# Reworking a nanobody against an Mrr-like N-terminal domain

Target, the Mrr-like N-terminal domain of a bacterial restriction system protein: MAMPDFQAVMLPLLTLVSDGKEYRFRDVVETLAQHFELSEEERLELLPSGKAPEFANRVGWATTHLSKARLIERPRRGYLRITERGLSLPGKDRSS

Starting binder, a nanobody: QVQLVESGGGLVQAGGSLRLSCAASGRTIFLVYMGWFRQAPGKEREIVGAINQFTGKTYYADSVRGRVTISRDYAQNTVYLQMNSLKPEDTAVYYCAANTSLDRRAMTRIDAYEYWGQGTQVTVSS

Predicted complex (target, then binder):
């Protein structure tokens, strides 16, 4: 099973934080790794640079995109929380 | 808030087929697992199968394995249960359900399901 790209991580990430609570970034990474059923090998895989785990980096990019869209915020270093805008996202049944 | 509406139930001969539909509306963007459950008279409600909305992975109970298929139409926000080779023991009220839990164990746990439809009757005659 291939590791999800950052785009595939975005909606699950937003769903995880959709209860409005604060989440540590590392806990978000772990929960998503479990949800996508990453193997031990995939969890240990590093970026080509060797600087960081590949999956954590993809979650970071997903976080950045969601933050730029103002759907999540960082209440303090290393923590994430859904914004009011994120909580108010309509489902598919919003058009008429 | 999420609303689920089942359709497609009815009377069918043993050996026949039936497709159930579950249309989801409201705040569906956060749904993680959608499942089908059934309850026969005098019995406990039991899982028939479920689908992970993000990965497409499916689960089927042993009692129906090989005879049912769950699929999804993302454009219509609808989940289907195709049932083949129906038997009188498949007679039950069938419920669509959904939850928002990323915990993998929530896929098959009835108490993890937060939203429920009203149910649709399936009756299989011999």
């Amino acid at each position: 099973m291939a590791m999800p790209d950052f785009q595939a991580v975005m909606l699950p990430l937003l769903t995880l934080v959709s209860d409005g609570k604060e989440y540590r970034f590392r806990d978000v990474v772990e929960t998503l790794a479990q949800h996508f059923e990453l193997s031990e090998e995939e969890r240990l895989e590093l970026l080509p640079s060797g600087k960081a785990p590949e999956f954590a980096n993809r979650v970071g990019w997903a976080t950045t995109h969601l933050s730029k869209a103002r759907l999540i915020e960082r209440p303090r270093r290393g923590y994430l929380r859904i914004t009011e805008r994120g909580l108010s996202l309509p489902g598919k049944d919003r058009s008429s | 808030q999420v609303q689920l509406v089942e359709s497609g139930g009815g009377l069918v001969q043993a050996g026949g087929s039936l497709r159930l539909s579950c249309a989801a509306s409201g705040r569906t963007i956060f749904l993680v697992y959608m499942g089908w459950f059934r309850q026969a008279p005098g019995k406990e409600r039991e899982i028939v199968g479920a689908i992970n909305q993000f990965t497409g992975k499916t689960y089927y109970a042993d009692s129906v394995r090989g005879r049912v298929t769950i699929s999804r139409d993302y454009a219509q926000n609808t989940v289907y249960l195709q049932m083949n080779s129906l038997k009188p023991e498949d007679t039950a009220v069938y419920y669509c359900a959904a939850n928002t839990s990323l915990d993998r164990r929530a896929m098959t746990r009835i108490d993890a399901y937060e939203y429920w439809g009203q149910g649709t009757q399936v009756t299989v005659s011999s």

Numbering runs sequentially along each chain as shown, not by an antibody scheme. Every structure and every binding outcome below was computed from models, none was measured, and each should be read as a prediction.

The site on the target combined a greasy helical surface (L11, P12, L14, T15, L16, S18) with a more polar patch (Q34, H35, F36, E37) and a stretch around G86 to G91. In the starting model, the binder's first loop covered the greasy side. R27 lay against L87 and hydrogen-bonded to its backbone, I29 met L11, F30 sat against L14, T15 and S18, and Y33 met H35. In the second loop, N52 hydrogen-bonded to H35, F54 covered L11 and P12, T55 rested on F36, and K57 formed a salt bridge with E37. In the third loop, L102 sat against L16 and H35, with its backbone hydrogen-bonded to H35, while R104 lay along Q34 and E37 and hydrogen-bonded to the backbone of Q34.

Each round tried one swap or a pair on the best design so far, called the template.

## Round 1: F to H at position 54

F54, in the binder's second loop, rested on the target's L11 and P12. The swap put a smaller, more polar ring there.

With F to H at position 54, binding came out stronger than the template's in the prediction, and the new design became the template. H54 kept its contact with P12 and gained a hydrogen bond to the target's H35, while the binder's N52 lost its own bond to that residue. A likely reason is that histidine could serve both the greasy and the polar side of this spot.

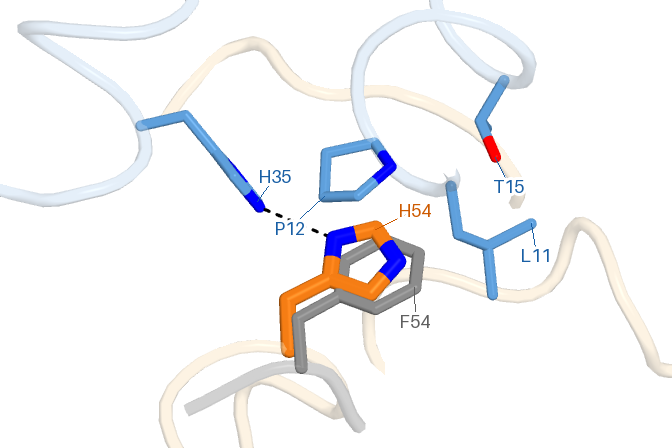
F to H at position 54: old side chain gray, new one orange, and target residues L11, P12, T15 and H35 blue. These views use one predicted model apiece and draw its polar contacts as dashes; the text counts only contacts that most of the models share.

## Round 2: F to M at position 30, Y to T at position 33

Both swaps fell in the first loop. F30 filled the surface formed by the target's L14, T15 and S18, and Y33 made slight contact with H35.

After F to M at 30 and Y to T at 33, the binder was expected to show a large loss in affinity relative to the template, which stayed in place. The model did not settle on a dependable arrangement, so there were no new contacts to read. Both swaps removed an aromatic ring, which may be the common thread, but the pair cannot say which mattered more.

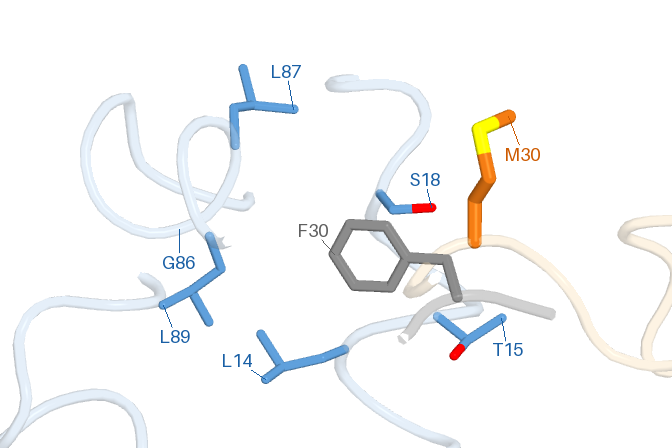
F to M at position 30, beside target residues L14, T15, S18, G86, L87 and L89.

## Round 3: R to G at position 27, R to K at position 104

R27, in the first loop, hydrogen-bonded to the backbone of the target's L87 and L89. R104, in the third, lay against Q34 and E37.

R to G at 27 with R to K at 104, compared with the template, was predicted to reduce affinity for the target, and the template was kept. G27 only grazed P90 and G91, and K104 held no steady contact. The binder moved on the surface: F30 picked up G91 and K92, while I29 let go of L89. Glycine has no side chain with which to replace arginine's hydrogen bonds, a plausible part of the loss, though the lysine swap may have contributed.

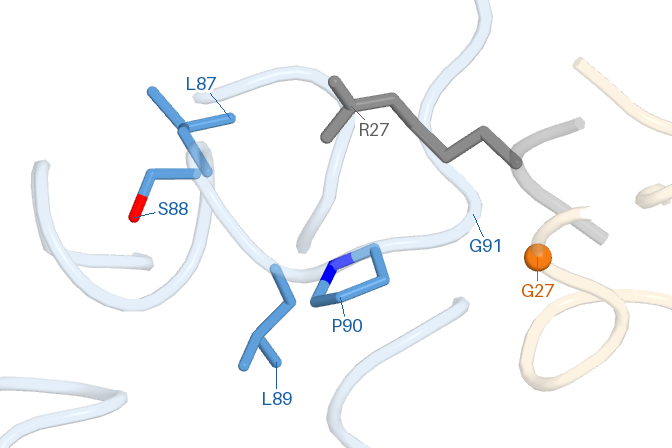
R to G at position 27, near target residues L87, S88, L89, P90 and G91.

## Round 4: R to Y at position 27

This round changed position 27 alone, again replacing the arginine that hydrogen-bonded to the backbone of L87 and L89, this time with a large aromatic residue.

Flag on R to Y at position 27: a plain loss of affinity was predicted, and the template did not change. Y27 lay against G91 without the arginine's hydrogen bonds, and the binder's L102 lost its contact with P12. Bulk alone apparently did not make up for the missing charged, hydrogen-bonding group.

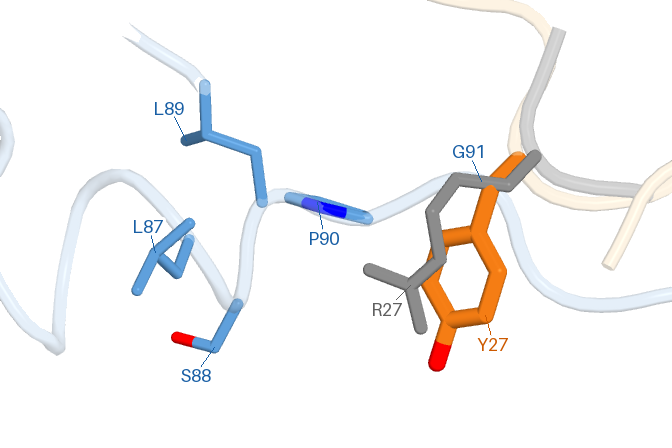
R to Y at position 27, near target residues L87, S88, L89, P90 and G91.

## Round 5: N to S at position 52

N52, in the second loop, had only light contact with H35 in the template, since H54 now held the hydrogen bond there. Serine is also polar, but shorter.

With N to S at position 52, binding came out weaker than the template's in the model, so the swap was dropped. S52 had no steady contact with the target. Elsewhere, K57 no longer lay against E37, and L102 lost P12 and T15. The direct contact given up was small, so the effect may have come through these neighbors; the contacts do not settle why.

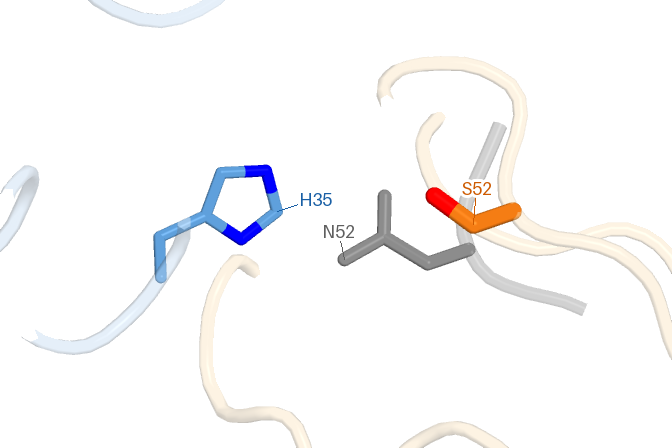
N to S at position 52, facing target residue H35.

## Round 6: R to S at position 27, F to Y at position 30

R27 was still hydrogen-bonding to the backbone of L87 and L89, and F30 was still seated against L14, T15 and S18. The pair shortened the first and added a hydroxyl to the second.

After R to S at 27 and F to Y at 30, the binder was predicted to show a large loss in affinity relative to the template, which held. S27 came only lightly near D93, and Y30 touched L11, L14, T15 and L89 without settling firmly on any of them. H54 gained contact with H35, but I29 lost L89. The added hydroxyl may have suited this mostly greasy surface poorly, although the loss of R27 is mixed into the result.

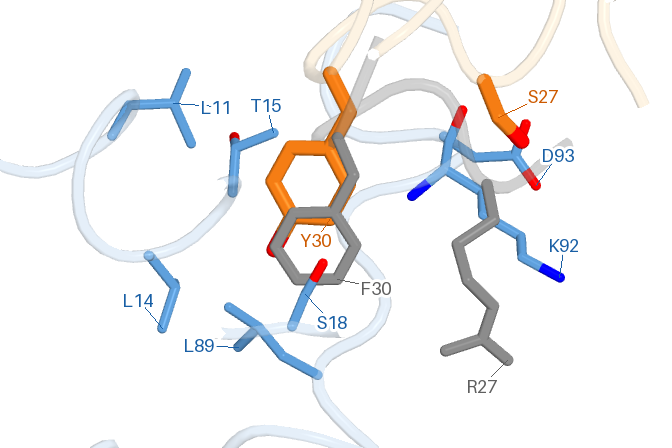
F to Y at position 30 and R to S at position 27, with target residues L11, L14, T15, S18, L89, K92 and D93.

## Round 7: N to L at position 52

Position 52 came up again, with its light contact to H35. Leucine is similar in size to asparagine but has no polar group.

N to L at position 52, compared with the template, was predicted to reduce affinity for the target by a wide margin. The template stayed. No reliable placement of the binder emerged, so L52's contacts could not be described. A greasy side chain facing the polar H35 is a reasonable suspect.

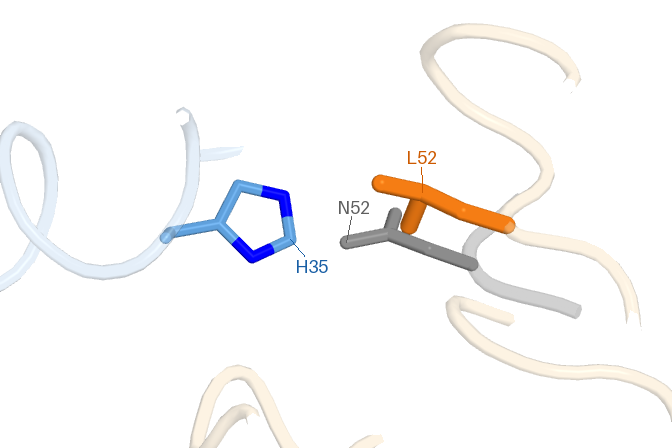
N to L at position 52, facing target residue H35.

## Round 8: R to V at position 27

Here R27, with its hydrogen bonds to the backbone of L87 and L89, gave way to a small greasy residue.

Flag on R to V at position 27: the prediction was a plain affinity loss, and the template carried on. V27 sat against P90 and G91, and the binder shifted. F30 gained K92 but lost S18, I29 lost L89, and N52 gained a hydrogen bond to the backbone of H35. Valine found greasy contact but cannot hydrogen-bond through its side chain, which probably counted against it.

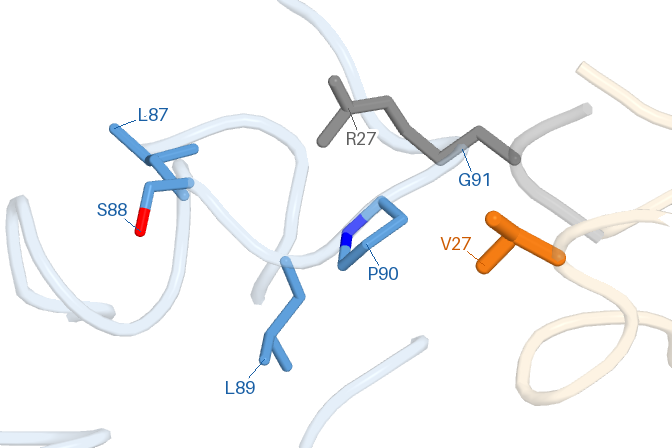
R to V at position 27, near target residues L87, S88, L89, P90 and G91.

## Round 9: T to R at position 100, T to P at position 108

Both positions lie in the third loop. T100 was only lightly in contact with the target's T15, and T108 had no steady contact at all.

With T to R at 100 and T to P at 108, binding came out stronger than the template's by prediction, and the pair was carried forward as the new template. The contacts hardly explain it: R100 still touched T15 only lightly, and P108 touched nothing steadily. Proline is a rigid residue and may have steadied the loop, but the two swaps were not separated.

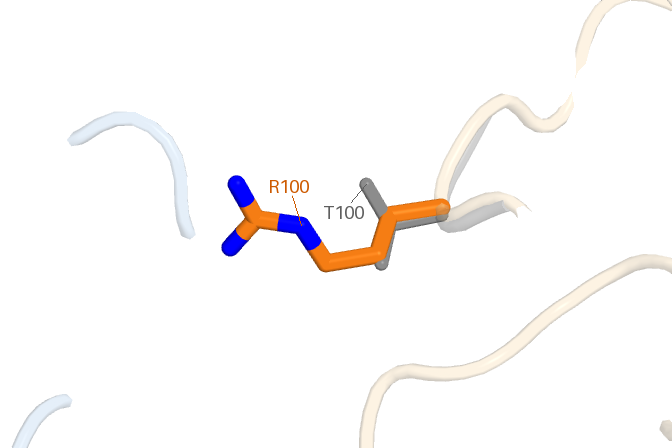
T to R at position 100, where no target residue is close enough to be drawn.

## Round 10: Y to F at position 59, L to H at position 102

Y59 hydrogen-bonded to the target's E37. L102, in the third loop, was seated among P12, T15, L16 and H35, and its backbone hydrogen-bonded to H35.

After Y to F at 59 and L to H at 102, the binder was expected to show a large loss in affinity relative to the template, which was retained. The model gave no trustworthy arrangement to compare. One swap removed a hydroxyl that had bonded to E37, and the other put a polar ring into a largely greasy spot; either could have hurt.

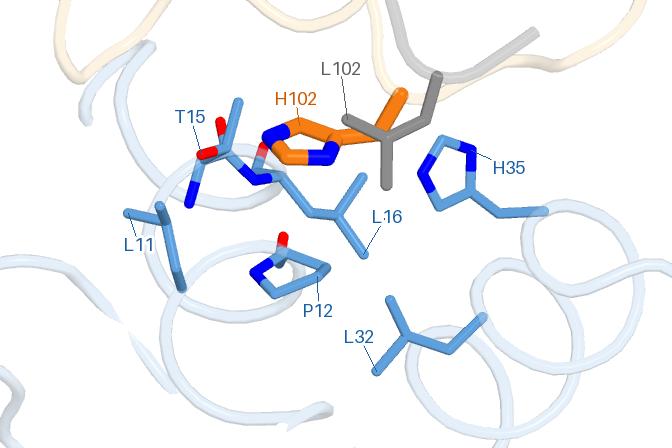
L to H at position 102, laid onto the earlier design's pose, with target residues L11, P12, T15, L16, L32 and H35.

## Round 11: F to L at position 30, V to A at position 32

F30 covered L14, T15 and S18, while its neighbor V32 made light contact with T15 and H35. Both swaps kept the side chains greasy but made them smaller.

F to L at 30 with V to A at 32, compared with the template, was predicted to reduce affinity for the target, so the template remained. L30 moved to P90 and left the helix, while A32 kept the same light contacts. Y33 gained contact with H35, and N52 gained hydrogen bonds to that residue's side chain and backbone. These gains did not rescue the prediction, perhaps because leucine lacks the broad, flat ring that had covered the helix.

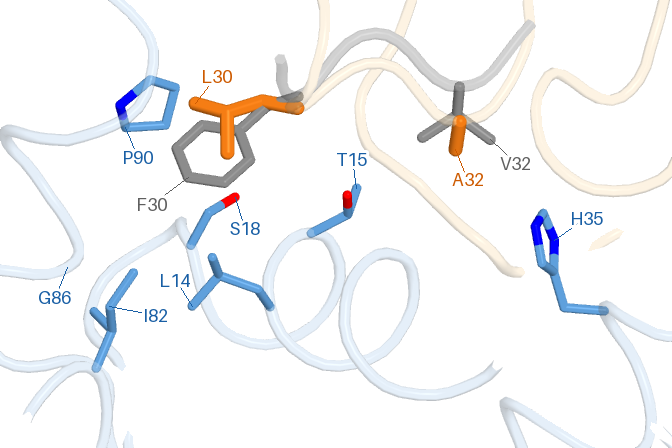
F to L at position 30 and V to A at position 32, with target residues L14, T15, S18, H35, I82, G86 and P90.

## Round 12: F to L at position 30, R to Y at position 100

Leucine was tried at 30 again, against the same L14, T15 and S18 surface, now together with a swap of R100, which only lightly touched T15.

Flag on F to L at 30 with R to Y at 100: a large affinity loss was predicted, and the template was unchanged. No dependable set of contacts came out of the model. Losing the aromatic ring at 30 and the positive charge at 100 may both have played a part, and the pair cannot divide the blame.

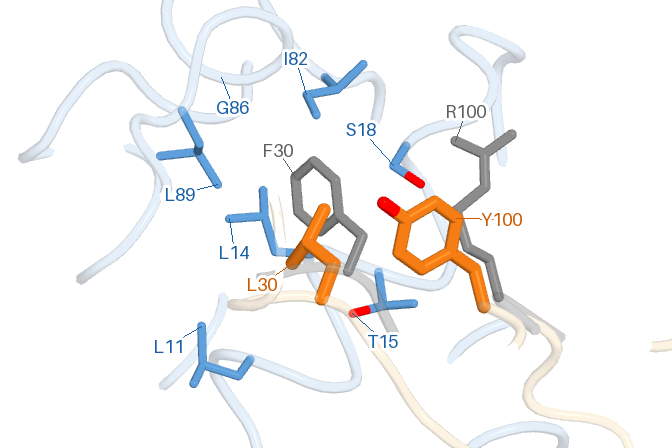
F to L at position 30 and R to Y at position 100, with target residues L11, L14, T15, S18, I82, G86 and L89.

## Round 13: F to H at position 30, Y to T at position 33

F30 sat on L14, T15 and S18, and Y33 brushed H35. Histidine kept a ring at 30, but a polar one.

With F to H at 30 and Y to T at 33, binding came out much weaker than the template's in the computation, and the template stood. The model offered no arrangement firm enough to interpret. A polar ring over this greasy patch is a likely handicap, though the threonine at 33 cannot be excluded.

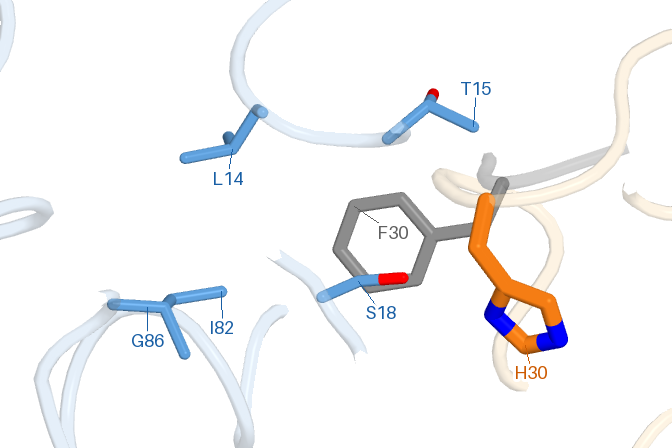
F to H at position 30, beside target residues L14, T15, S18, I82 and G86.

## Round 14: I to V at position 29, H to A at position 54

I29 rested against L11, L89 and G91. H54 touched P12 and hydrogen-bonded to H35. Both swaps trimmed the side chain.

After I to V at 29 and H to A at 54, the binder was modelled to show a large loss in affinity relative to the template, which stayed as it was. Its placement was too uncertain to yield contacts. Alanine cannot replace histidine's hydrogen bond, and valine offers less greasy surface than isoleucine; the round does not separate the two.

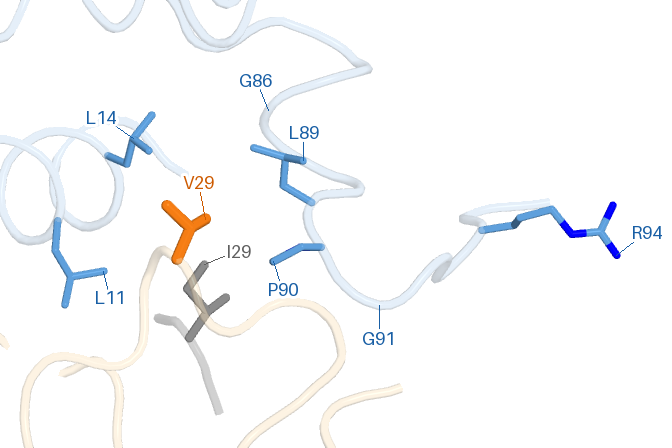
I to V at position 29, near target residues L11, L14, G86, L89, P90, G91 and R94.

## Round 15: Y to H at position 33

This time position 33 was changed alone. Y33 had only light contact with H35.

Y to H at position 33, compared with the template, was predicted to reduce affinity for the target, and the swap was not kept. H33 lost even the light contact, although H54 gained contact with H35. Histidine's smaller side chain may simply have reached less far, but so small a change in contacts leaves the result only partly explained.

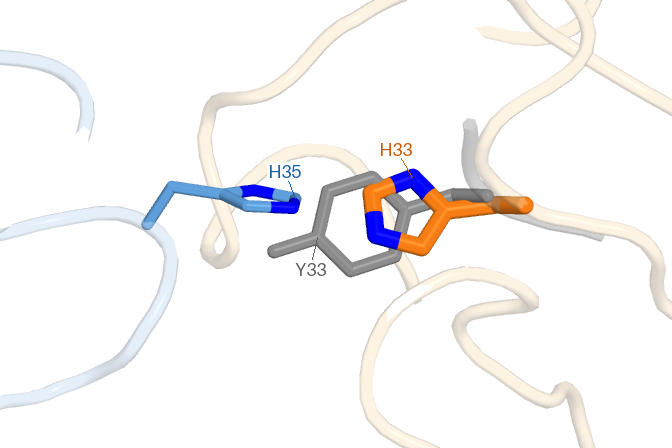
Y to H at position 33, facing target residue H35.

## Round 16: R to P at position 104, E to D at position 114

R104, in the third loop, had only light contact with E37 in the template. E114, farther along that loop, had no steady contact.

Flag on R to P at 104 with E to D at 114: a plain affinity gain was predicted, and this design became the template. P104 lay against Q34 and E37, while D114 still had no steady contact. H54 added L11 and H35 to its surface contacts, and R100 gained a hydrogen bond to S18. A rigid proline may have held the loop in a better shape, but credit belongs to the pair.

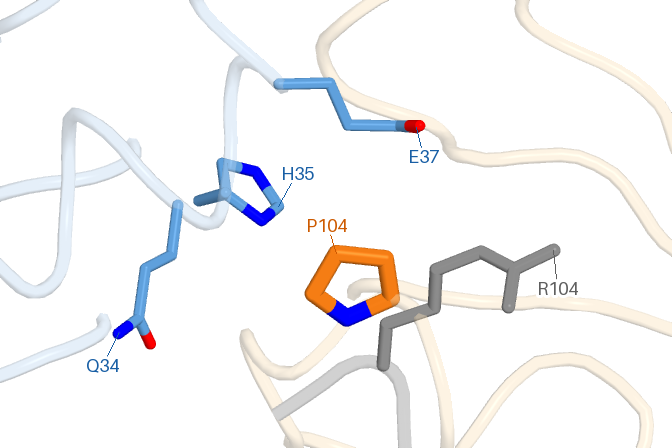
R to P at position 104, near target residues Q34, H35 and E37.

## Round 17: H to F at position 54, N to G at position 99

H54 now lay against L11, P12, T15 and H35 and hydrogen-bonded to H35. N99, in the third loop, had no steady contact.

With H to F at 54 and N to G at 99, binding came out much weaker than the template's in the prediction, and the template was kept. F54 covered the same four target residues but lost the hydrogen bond to H35, and G99 remained without steady contact. The missing bond is the visible difference, though glycine's flexibility may also have loosened the third loop.

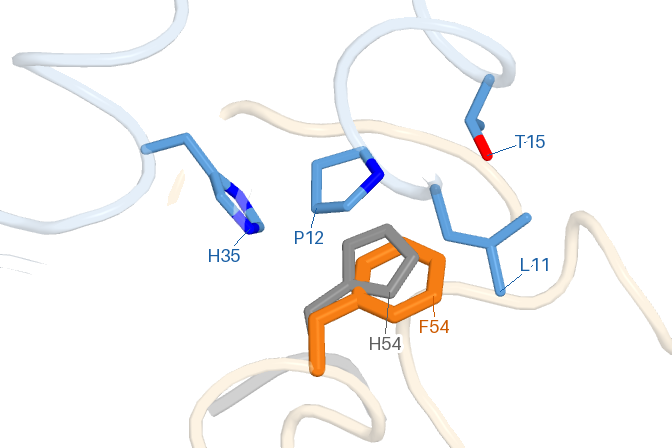
H to F at position 54, with target residues L11, P12, T15 and H35.

## Round 18: R to Y at position 27, F to S at position 30

R27 hydrogen-bonded to the backbone of L87, and F30 covered L14, T15 and S18. Both positions changed together.

After R to Y at 27 and F to S at 30, the binder was expected to show a loss in affinity relative to the template, which was left in place. The binder shifted: Y27 settled on S18 and hydrogen-bonded to its backbone, and S30 had only light contact with T15 and S18. I29 gained L14 and a backbone hydrogen bond to T15 but lost G91. H54 gained a hydrogen bond to T15, and R100 lost its bond to S18. The new polar contacts apparently did not repay the greasy cover lost with F30.

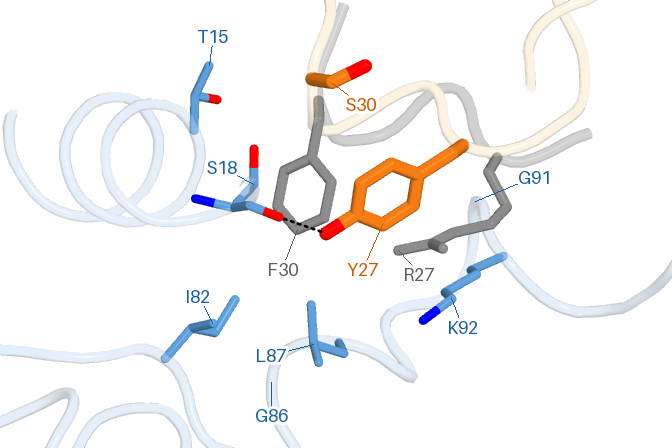
R to Y at position 27 and F to S at position 30, with target residues T15, S18, I82, G86, L87, G91 and K92.

## The final design

The best design was the template from round 16. It carried H54, R100, P104, P108 and D114, and was predicted to bind far more strongly than the starting binder.

Final binder: QVQLVESGGGLVQAGGSLRLSCAASGRTIFLVYMGWFRQAPGKEREIVGAINQHTGKTYYADSVRGRVTISRDYAQNTVYLQMNSLKPEDTAVYYCAANRSLDPRAMPRIDAYDYWGQGTQVTVSS

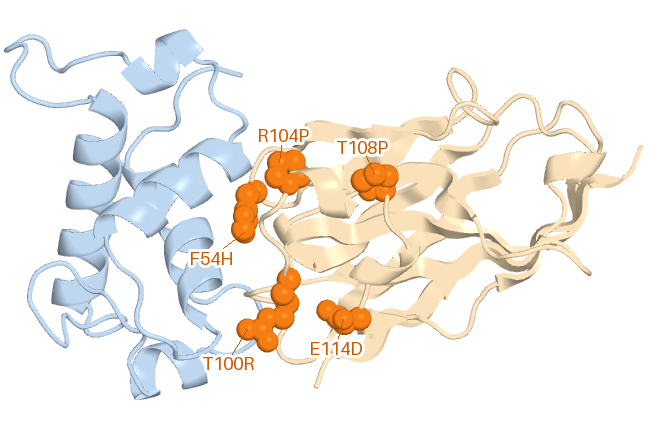
The whole final complex, with the target pale blue, the binder pale orange, and the side chains that differ from the start as orange spheres.

## What this target wants from a binder

The predictions favored arginine at 27, where it could hydrogen-bond to the target's backbone around L87. Glycine, serine, valine and tyrosine all did worse there, and tyrosine and valine did so on their own.

At 30 they favored phenylalanine over the greasy helix at L14, T15 and S18. Methionine, leucine, tyrosine, histidine and serine all accompanied losses, so an aromatic and fully nonpolar side chain looks best, although every one of those swaps had a partner.

Near H35, histidine at 54 was favored for combining surface contact with a hydrogen bond. It beat phenylalanine in a clean comparison, and alanine fared badly alongside another swap. Asparagine at 52 and tyrosine at 33 were also worth keeping, since their single swaps lost predicted affinity despite modest contacts.

In the third loop, leucine at 102 filled a greasy spot and is best left alone, though its only test was paired. Arginine at 100 and proline at 104 came with gains, each alongside a second swap, so their separate worth is unknown. I29 also lined the greasy side, and K57 paired its charge with E37; the first was tested only in a pair, the second not at all.

What the predictions disfavored most consistently was giving up R27's hydrogen bonding or placing polar or non-aromatic side chains at 30.